The target is coenzyme F420:L-glutamate ligase from Archaea.

Target sequence: MNFEEVVKKRASVRKYSDKLPDIKNLIKCIEIANLAPSPGNIALIKYIIIEDQEKIDEIAEACQQDFIRGSQILIVVCSEQKNAETAYESRGKKYTKQHAGAVIEHLLLEITNLGMASCWVGAYSDMILKRILEIPEDIDIEAILPIGYQSRLDKTMQRKKPVLENRIFFGTWKNKYRKPYTKISD

Starting minibinder sequence: GMADFPEAFLNRAYRLLRYQEGYSADEAIEAFQKLDEAGGFDKFDPDDVDTDDVLIAILELAQ

The predicted pose of the binder on its target:
Amino acid sequence: MNFEEVVKKRASVRKYSDKLPDIKNLIKCIEIANLAPSPGNIALIKYIIIEDQEKIDEIAEACQQDFIRGSQILIVVCSEQKNAETAYESRGKKYTKQHAGAVIEHLLLEITNLGMASCWVGAYSDMILKRILEIPEDIDIEAILPIGYQSRLDKTMQRKKPVLENRIFFGTWKNKYRKPYTKISD
Amino acid sequence: GMADFPEAFLNRAYRLLRYQEGYSADEAIEAFQKLDEAGGFDKFDPDDVDTDDVLIAILELAQ
């Protein structure tokens, strides 16, 4: 699959077949995800792989999303700041979220590239998940990713072509005018 | 029949019917029973079947 095909195929898949993902492939996905940009180099992204169905069920309840119970593997994506003493707290939180977002999207794309499927789950009880997973209070949970192979019953709709008319500006905010080349050969 | 399939496989299919297809416990149990009574498990090889095969057969029978 070429890059654009992977991007188009990646979807928020919520129905999984019983085919079990190979952990070696998931570790490869994590290796690729670590190539994502790290603004300010202030955060370290860490991963918990969950294969135990009882734990998956507890996490699904903490997310209040039953479809998670149908996956056989979860990746819990966490962030830890490399240097908690570094000054700019508001900027540090921004950079951490940006880095985590880039890592997670790389992860989702490589999962798709290897023929697997996933969904970015962002709604959960932090307190309950940290208790279940024994995650320290100062570590943030960035995402829950159920991993599987897309079920033939999954009817995820193809994403529509974006309308970019009001999203692209030239030079300054809301300027839609792009100056043509002024250089003409004779 | 249904009895020819490993318990783990049937439990997995049941869980998917419950949690991804939105069946109640009673609806899921009834769906498995109806498929079995219709001979629907007999067309699958227990060594070469996935849960999608069973779920699709259940959904087709319900129509």
């Amino acid at each position: 699959m070429n890059f654009e095909e992977v991007v188009k195929k990646r979807a928020s898949v919520r129905k999984y077949s019983d085919k079990l993902p190979d952990i070696k492939n998931l570790i490869k996905c994590i290796e690729i995800a670590n190539l994502a940009p790290s603004p300010g180099n202030i955060a370290l992204i860490k991963y918990i792989i969950i294969e135990d169905q009882e734990k998956i069920d507890e996490i699904a309840e903490a997310c209040q999303q039953d479809f998670i119970r149908g996956s056989q593997i979860l990746i819990v994506v966490c962030s830890e700041q490399k240097n908690a003493e570094t000054a700019y707290e508001s900027r540090g939180k921004k950079y951490t979220k940006q880095h985590a977002g880039a890592v997670i999207e790389h992860l989702l794309l490589e999962i798709t590239n290897l023929g697997m499927a996933s969904c970015w789950v962002g709604a959960y009880s932090d307190m309950i998940l940290k208790r279940i997973l024994e995650i320290p209070e100062d570590i943030d949970i960035e995402a829950i990713l159920p991993i599987g192979y897309q079920s033939r019953l999954d009817k995820t709709m193809q994403r529509k072509k974006p309308v970019l008319e009001n999203r692209i500006f030239f030079g300054t905010w809301k300027n839609k005018y792009r100056k043509p080349y002024t250089k003409i050969s004779d | 029949g249904m009895a020819d399939f490993p318990e783990a496989f049937l439990n997995r299919a049941y869980r998917l019917l419950r949690y991804q297809e939105g069946y109640s416990a009673d609806e899921a149990i009834e769906a498995f029973q109806k498929l079995d009574e219709a001979g629907g498990f007999d067309k699958f090889d227990p060594d070469d079947v996935d849960t999608d095969d069973v779920l699709i057969a259940i959904l087709e029978l319900a129509q």

The structures and binding effects described here, however plausible, are computed rather than measured.

## Ile56 to Tyr

The starting design serves as the first template. Its Ile56, in helix 3, rests against the target's Arg152 and Leu153 and is replaced with tyrosine. Predicted binding is diminished in this mutant. Tyr56 still meets Leu153 but loses Arg152, which suggests that a broad ring fits poorly against this target loop.

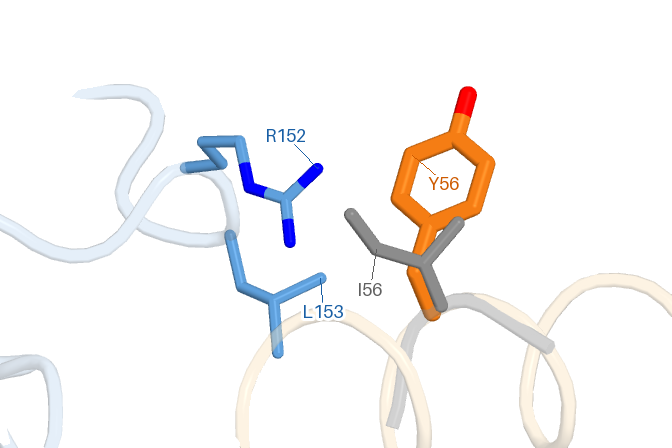
Ile56 to Tyr, with the old side chain in gray, the new one in orange and the target's Arg152 and Leu153 in blue. Throughout, dashed lines are the polar contacts of just the one model drawn; the discussion ignores those that don't recur across predictions.

## Asp50 to Tyr

Asp50, in a binder loop, forms a salt bridge with the target's Arg152. With tyrosine in its place, the binder is expected to bind far less avidly. The mutant cannot be placed reliably on the target, so its contacts are unknown. Loss of the charge, added bulk or both may be responsible.

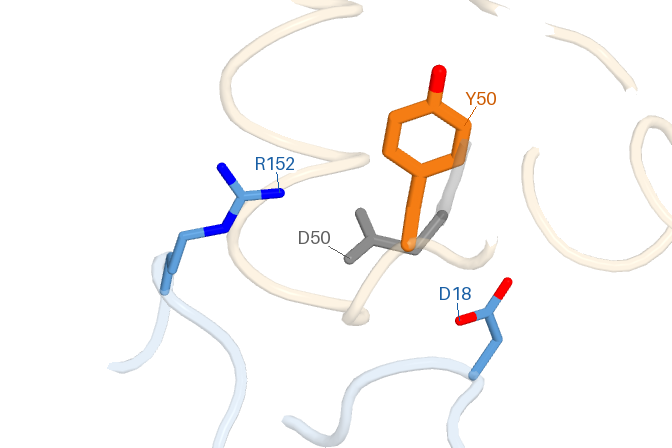
Asp50 to Tyr, with the mutant superimposed on the template's pose beside the target's Asp18 and Arg152.

## Arg15 to His

From binder helix 1, Arg15 lies against the target's Gln53, pairs with its Asp57 and hydrogen-bonds to the backbone of its Arg69. In this model, Arg15 to His appears to leave the binder worse at binding. His15 keeps the bond to Arg69 but loses Gln53 and Asp57, and the binder's Arg12 and Gln20 also give up backbone hydrogen bonds. Histidine, short and mostly uncharged, is probably a poor partner for Asp57.

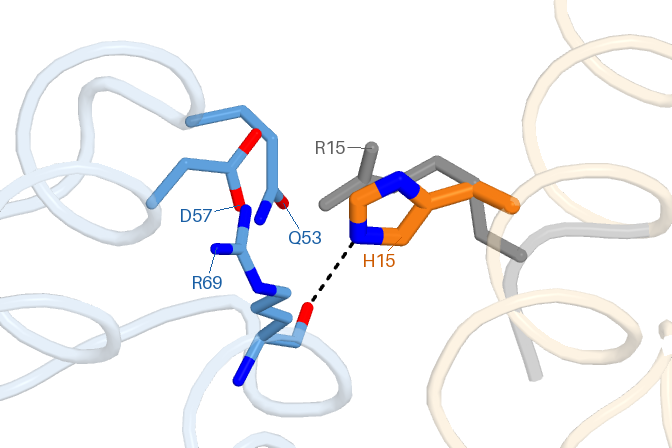
Arg15 to His, with the target's Gln53, Asp57 and Arg69.

## Tyr19 to Trp

This mutant has tryptophan in place of Tyr19, a helix 1 residue that leans on the target's Asp66 and Arg69. Computed binding is essentially preserved, and the template keeps its tyrosine. Trp19 touches the same residues, so either ring seems able to cover this patch, with no evident gain from the larger one.

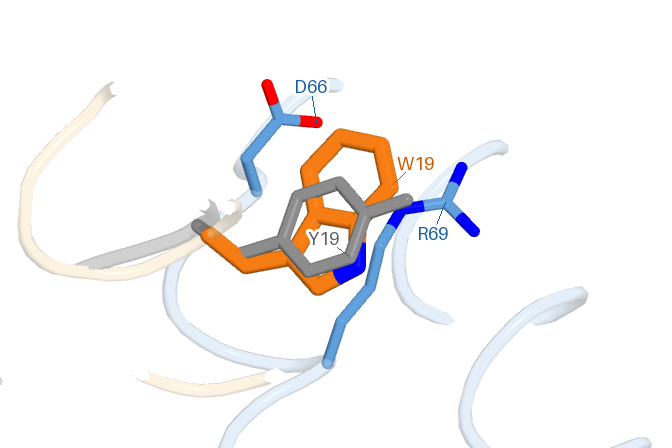
Tyr19 to Trp, beside the target's Asp66 and Arg69.

## Asp50 to Glu

The binder's Asp50, the loop residue paired with the target's Arg152, is lengthened by a methylene group. With Asp50 to Glu, the binder is predicted to bind much as before, and the template is unchanged. Glu50 maintains the salt bridge. Set beside the tyrosine mutant, this suggests that the carboxylate matters more than its exact reach.

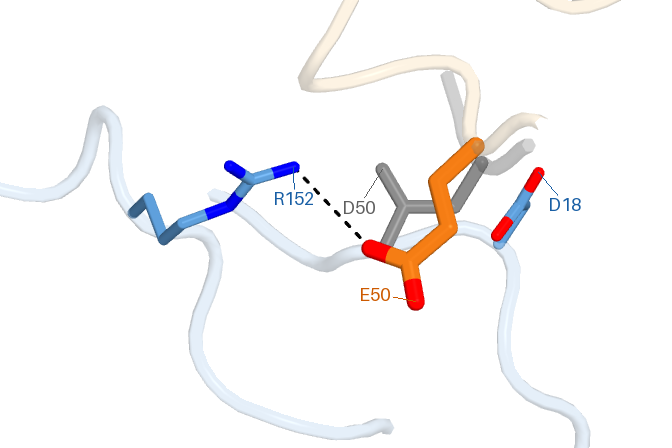
Asp50 to Glu, with the target's Asp18 and Arg152.

## Thr51 to Arg

Thr51, in binder helix 3, touches the target's Asp18 and hydrogen-bonds to it through its own backbone. Modelled with arginine here, the binder appears worse at binding. Arg51 gains a salt bridge to Asp18, but the backbone bond disappears. The binder's Arg12 also loses its bond to the target's Ser17, and the binder's Asp52 sits less snugly against the target's Ser151 and Arg152. The long side chain probably disturbs its neighbours more than the ion pair repays.

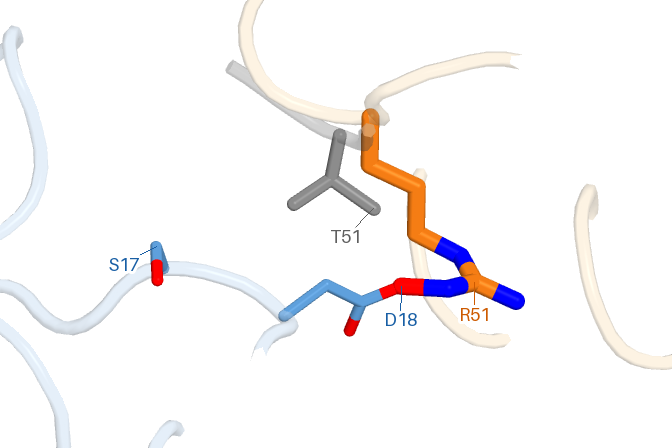
Thr51 to Arg, near the target's Ser17 and Asp18.

## Leu16 to Arg

Leu16, in binder helix 1, sits against the target's Gly70 and is replaced with arginine. Predicted binding is enhanced, and this mutant becomes the template.

Arg16 hydrogen-bonds to the target's Ser151 and to the backbone of its Tyr16. The target's Asp18 gains a salt bridge from the binder's Arg12 and a backbone hydrogen bond with the binder's Asp50, which leaves the target's Arg152. Meanwhile the binder's Gln20 loses its bond to Tyr16. A long hydrogen-bond donor seems to suit these polar surroundings better than leucine does.

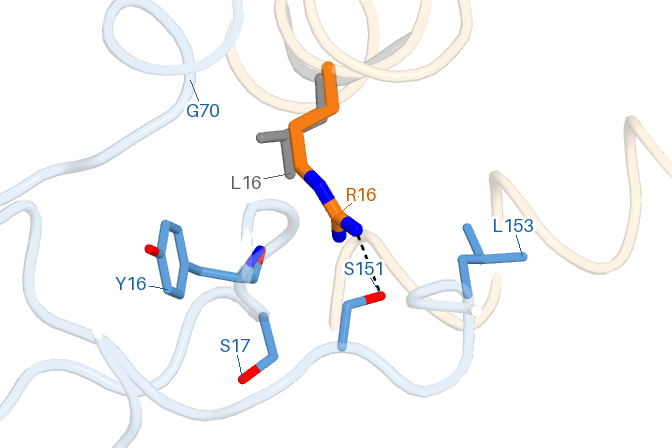
Leu16 to Arg, among the target's Tyr16, Ser17, Gly70, Ser151 and Leu153.

## Arg12 to His

In the new template, Arg12 of helix 1 pairs with the target's Asp18, touches its Gln72 and bonds to the backbone of its Ser17. With Arg12 to His, the binder is expected to bind less avidly. His12 stays against Asp18 and Gln72 and finds the backbone of the target's Gly70, while the binder's Gln20 picks up the target's Phe67. These gains apparently fail to offset the lost salt bridge and Ser17 bond.

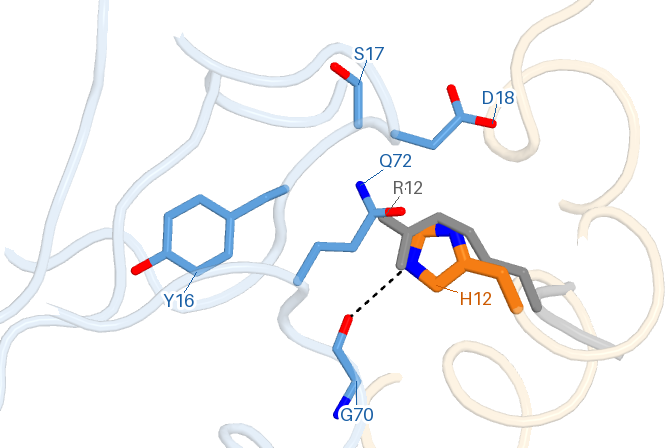
Arg12 to His, with the target's Ser17, Asp18, Gly70 and Gln72.

## Gln20 to Tyr

Gln20, in binder helix 1, contacts the target's Lys15 and hydrogen-bonds to the backbone of its Gly70. In this model, Gln20 to Tyr appears to make the binder better at binding, and the replacement joins Arg16 in the template.

Tyr20 nestles among the target's Lys15, Tyr16, Phe67 and Gly70, bonding to the backbones of Tyr16 and Gly70. The binder's Arg16 trades its earlier hydrogen bonds for one to Gly70 and a salt bridge with the target's Asp18, and the binder's Arg12 releases the target's Ser17. Tyrosine probably suits the site because its ring fills space while its hydroxyl satisfies backbone groups.

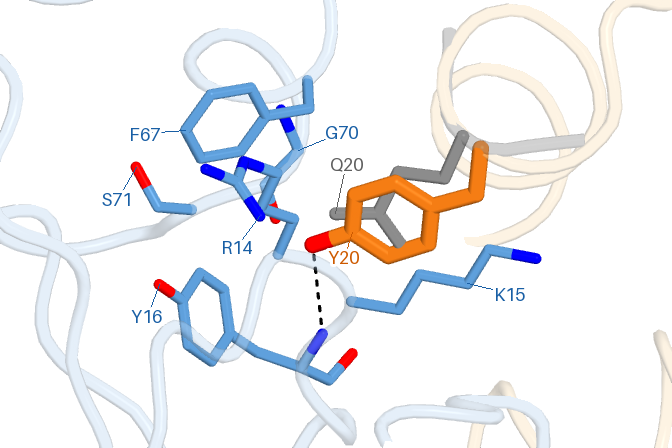
Gln20 to Tyr, among the target's Lys15, Tyr16, Phe67 and Gly70.

## Ile56 to Glu

Glutamate replaces the binder's Ile56, which still lies against the target's Arg152 and Leu153. The mutant's computed binding is roughly preserved, and the template retains isoleucine. Glu56 touches Leu153 and forms a salt bridge with Arg152, while the binder's Asp52 loses its own bridge to that arginine. The binder's Phe9 also meets the target's Asp18. One ion pair may simply substitute for another, and unlike tyrosine, glutamate keeps this position engaged with Arg152.

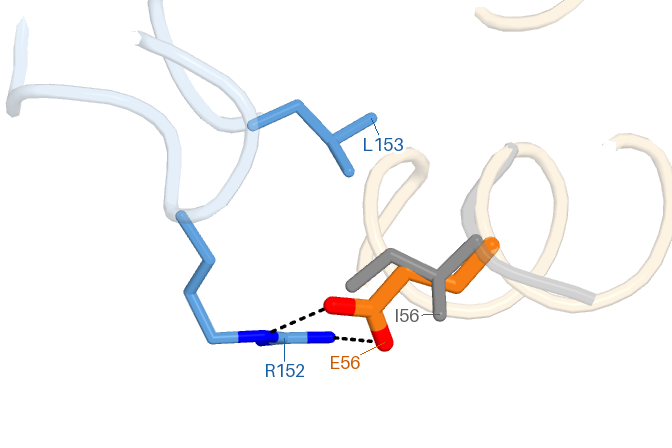
Ile56 to Glu, beside the target's Arg152 and Leu153.

## Asp50 to Asn

The binder's Asp50 now rests against the target's Ser17 and Asp18, bonding to the backbone of the latter. With asparagine, its neutral counterpart, the binder is predicted to bind far less avidly. Asn50 keeps the Asp18 contacts but loses Ser17. In binder helix 3, Thr51 gains hydrogen bonds to Asp18 and Leu59 parts from the target's Leu153.

These modest shifts do not explain so large an effect. Since glutamate is tolerated here and tyrosine is not, negative charge may be what counts, even without a direct salt bridge.

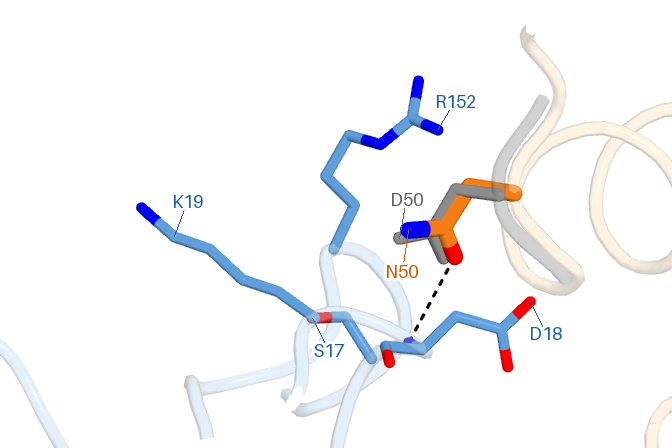
Asp50 to Asn, with the target's Ser17, Asp18, Lys19 and Arg152.

## Arg15 to Ala

The binder's Arg15, still spanning the target's Gln53, Asp57 and Arg69, is cut back to alanine. In the model, this leaves the binder worse at binding. Ala15 only grazes Arg69, although the binder's Arg16 gains contacts with the target's Tyr16, Gly70 and Gln72. As with histidine, the likely cost is the reach and charge needed to engage Asp57.

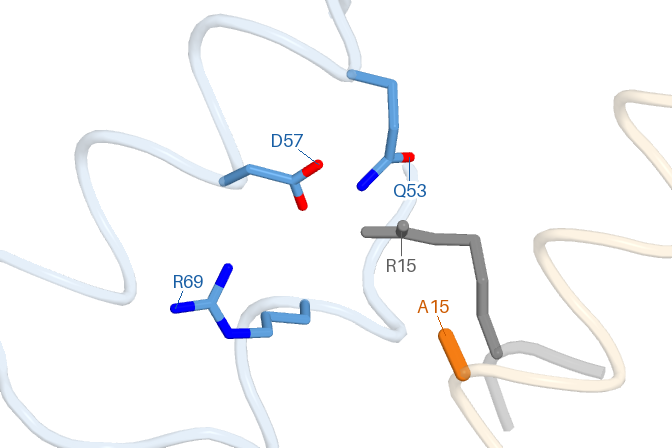
Arg15 to Ala, with the target's Gln53, Asp57 and Arg69.

## Leu61 to Ala

Leu61, in binder helix 3, makes no lasting contact with the target and is replaced with alanine. Predicted binding is enhanced, and the mutant becomes the template. Ala61 has no steady partner on the target either, so the contacts offer no explanation. An indirect effect on the binder's own helix packing is conceivable.

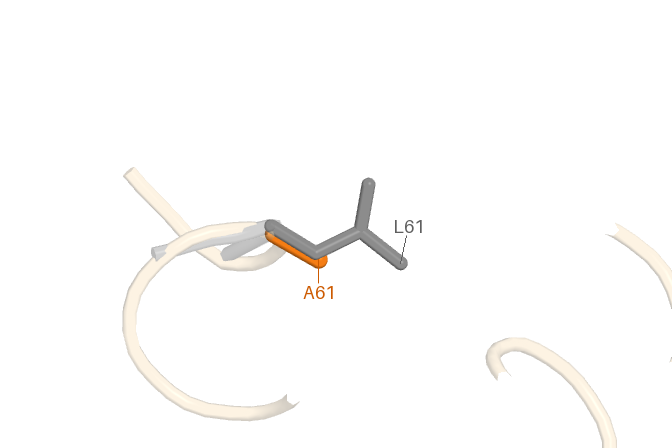
Leu61 to Ala, with no target residue near enough to be drawn.

## Arg12 to Leu

The binder's Arg12 pairs with the target's Asp18 and lies against its Gln72. With Arg12 to Leu, the binder is expected to bind much less avidly. Leu12 keeps only Gln72. The binder's Arg16 also abandons its bridge to Asp18, turning to the backbones of the target's Tyr16 and Ser17, and the binder's Asp50 is left close to the like charge of Asp18. Together with the histidine mutant, this suggests that Asp18 needs a positive partner at binder position 12.

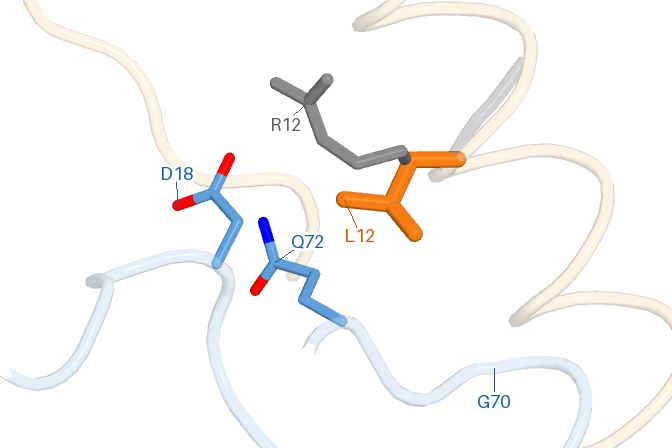
Arg12 to Leu, near the target's Asp18, Gly70 and Gln72.

## Arg16 to His

The binder's Arg16 forms a salt bridge with the target's Asp18 and bonds to the backbone of its Gly70. In this model, Arg16 to His appears to leave the binder far worse at binding. His16 makes neither interaction and touches the target's Leu153 instead, while the binder's Asp50 moves from the target's Ser17 and Asp18 back to its Arg152. Like the original leucine, histidine probably lacks the length and charge to organize the network around Asp18.

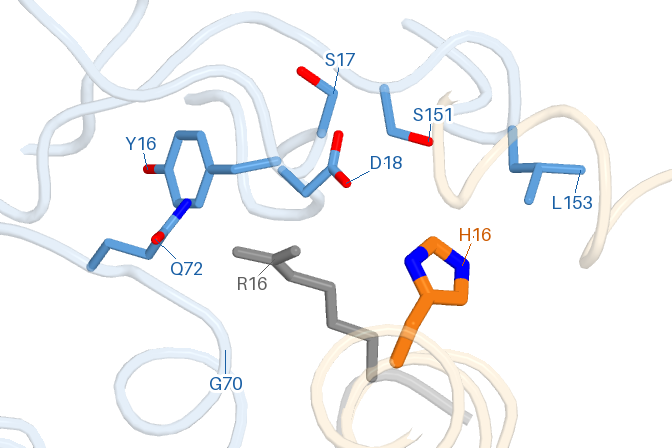
Arg16 to His, among the target's Ser17, Asp18, Gly70 and Leu153.

## What the target asks of a binder

The best design combines Leu16 to Arg, Gln20 to Tyr and Leu61 to Ala. It is predicted to bind far better than the starting design, and its interface is modelled with confidence.

Final sequence: GMADFPEAFLNRAYRRLRYYEGYSADEAIEAFQKLDEAGGFDKFDPDDVDTDDVLIAILEAAQ

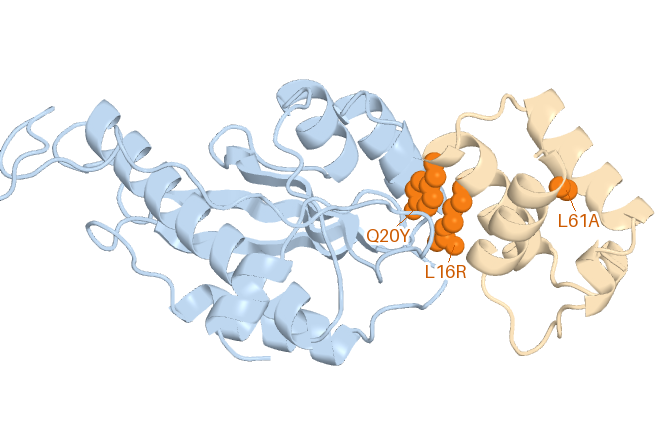
The whole final complex, with the target in pale blue, the binder in pale orange and the side chains that differ from the start as orange spheres.

On binder helix 1, the predictions favor arginines at positions 12 and 16 for the target's Asp18, and at position 15 for its Asp57. They favor tyrosine at position 20, where it can lie against the target's Phe67 and bond to the nearby backbone, while position 19 accepts tyrosine or tryptophan.

In the binder's loop, they favor an acidic residue at position 50. Helix 3 meets the target's Arg152 with Asp52 and Asp53, and its Leu153 with Leu55 and Leu59, though these binder residues are untested by replacement. Position 56 takes isoleucine or glutamate, and away from the interface alanine is preferred to leucine at position 61.

The predictions argue against shorter, uncharged residues in place of the interface arginines, a neutral residue at position 50 and tyrosine at position 56. They also disfavor arginine at position 51, where a new salt bridge comes at the expense of the contacts around it.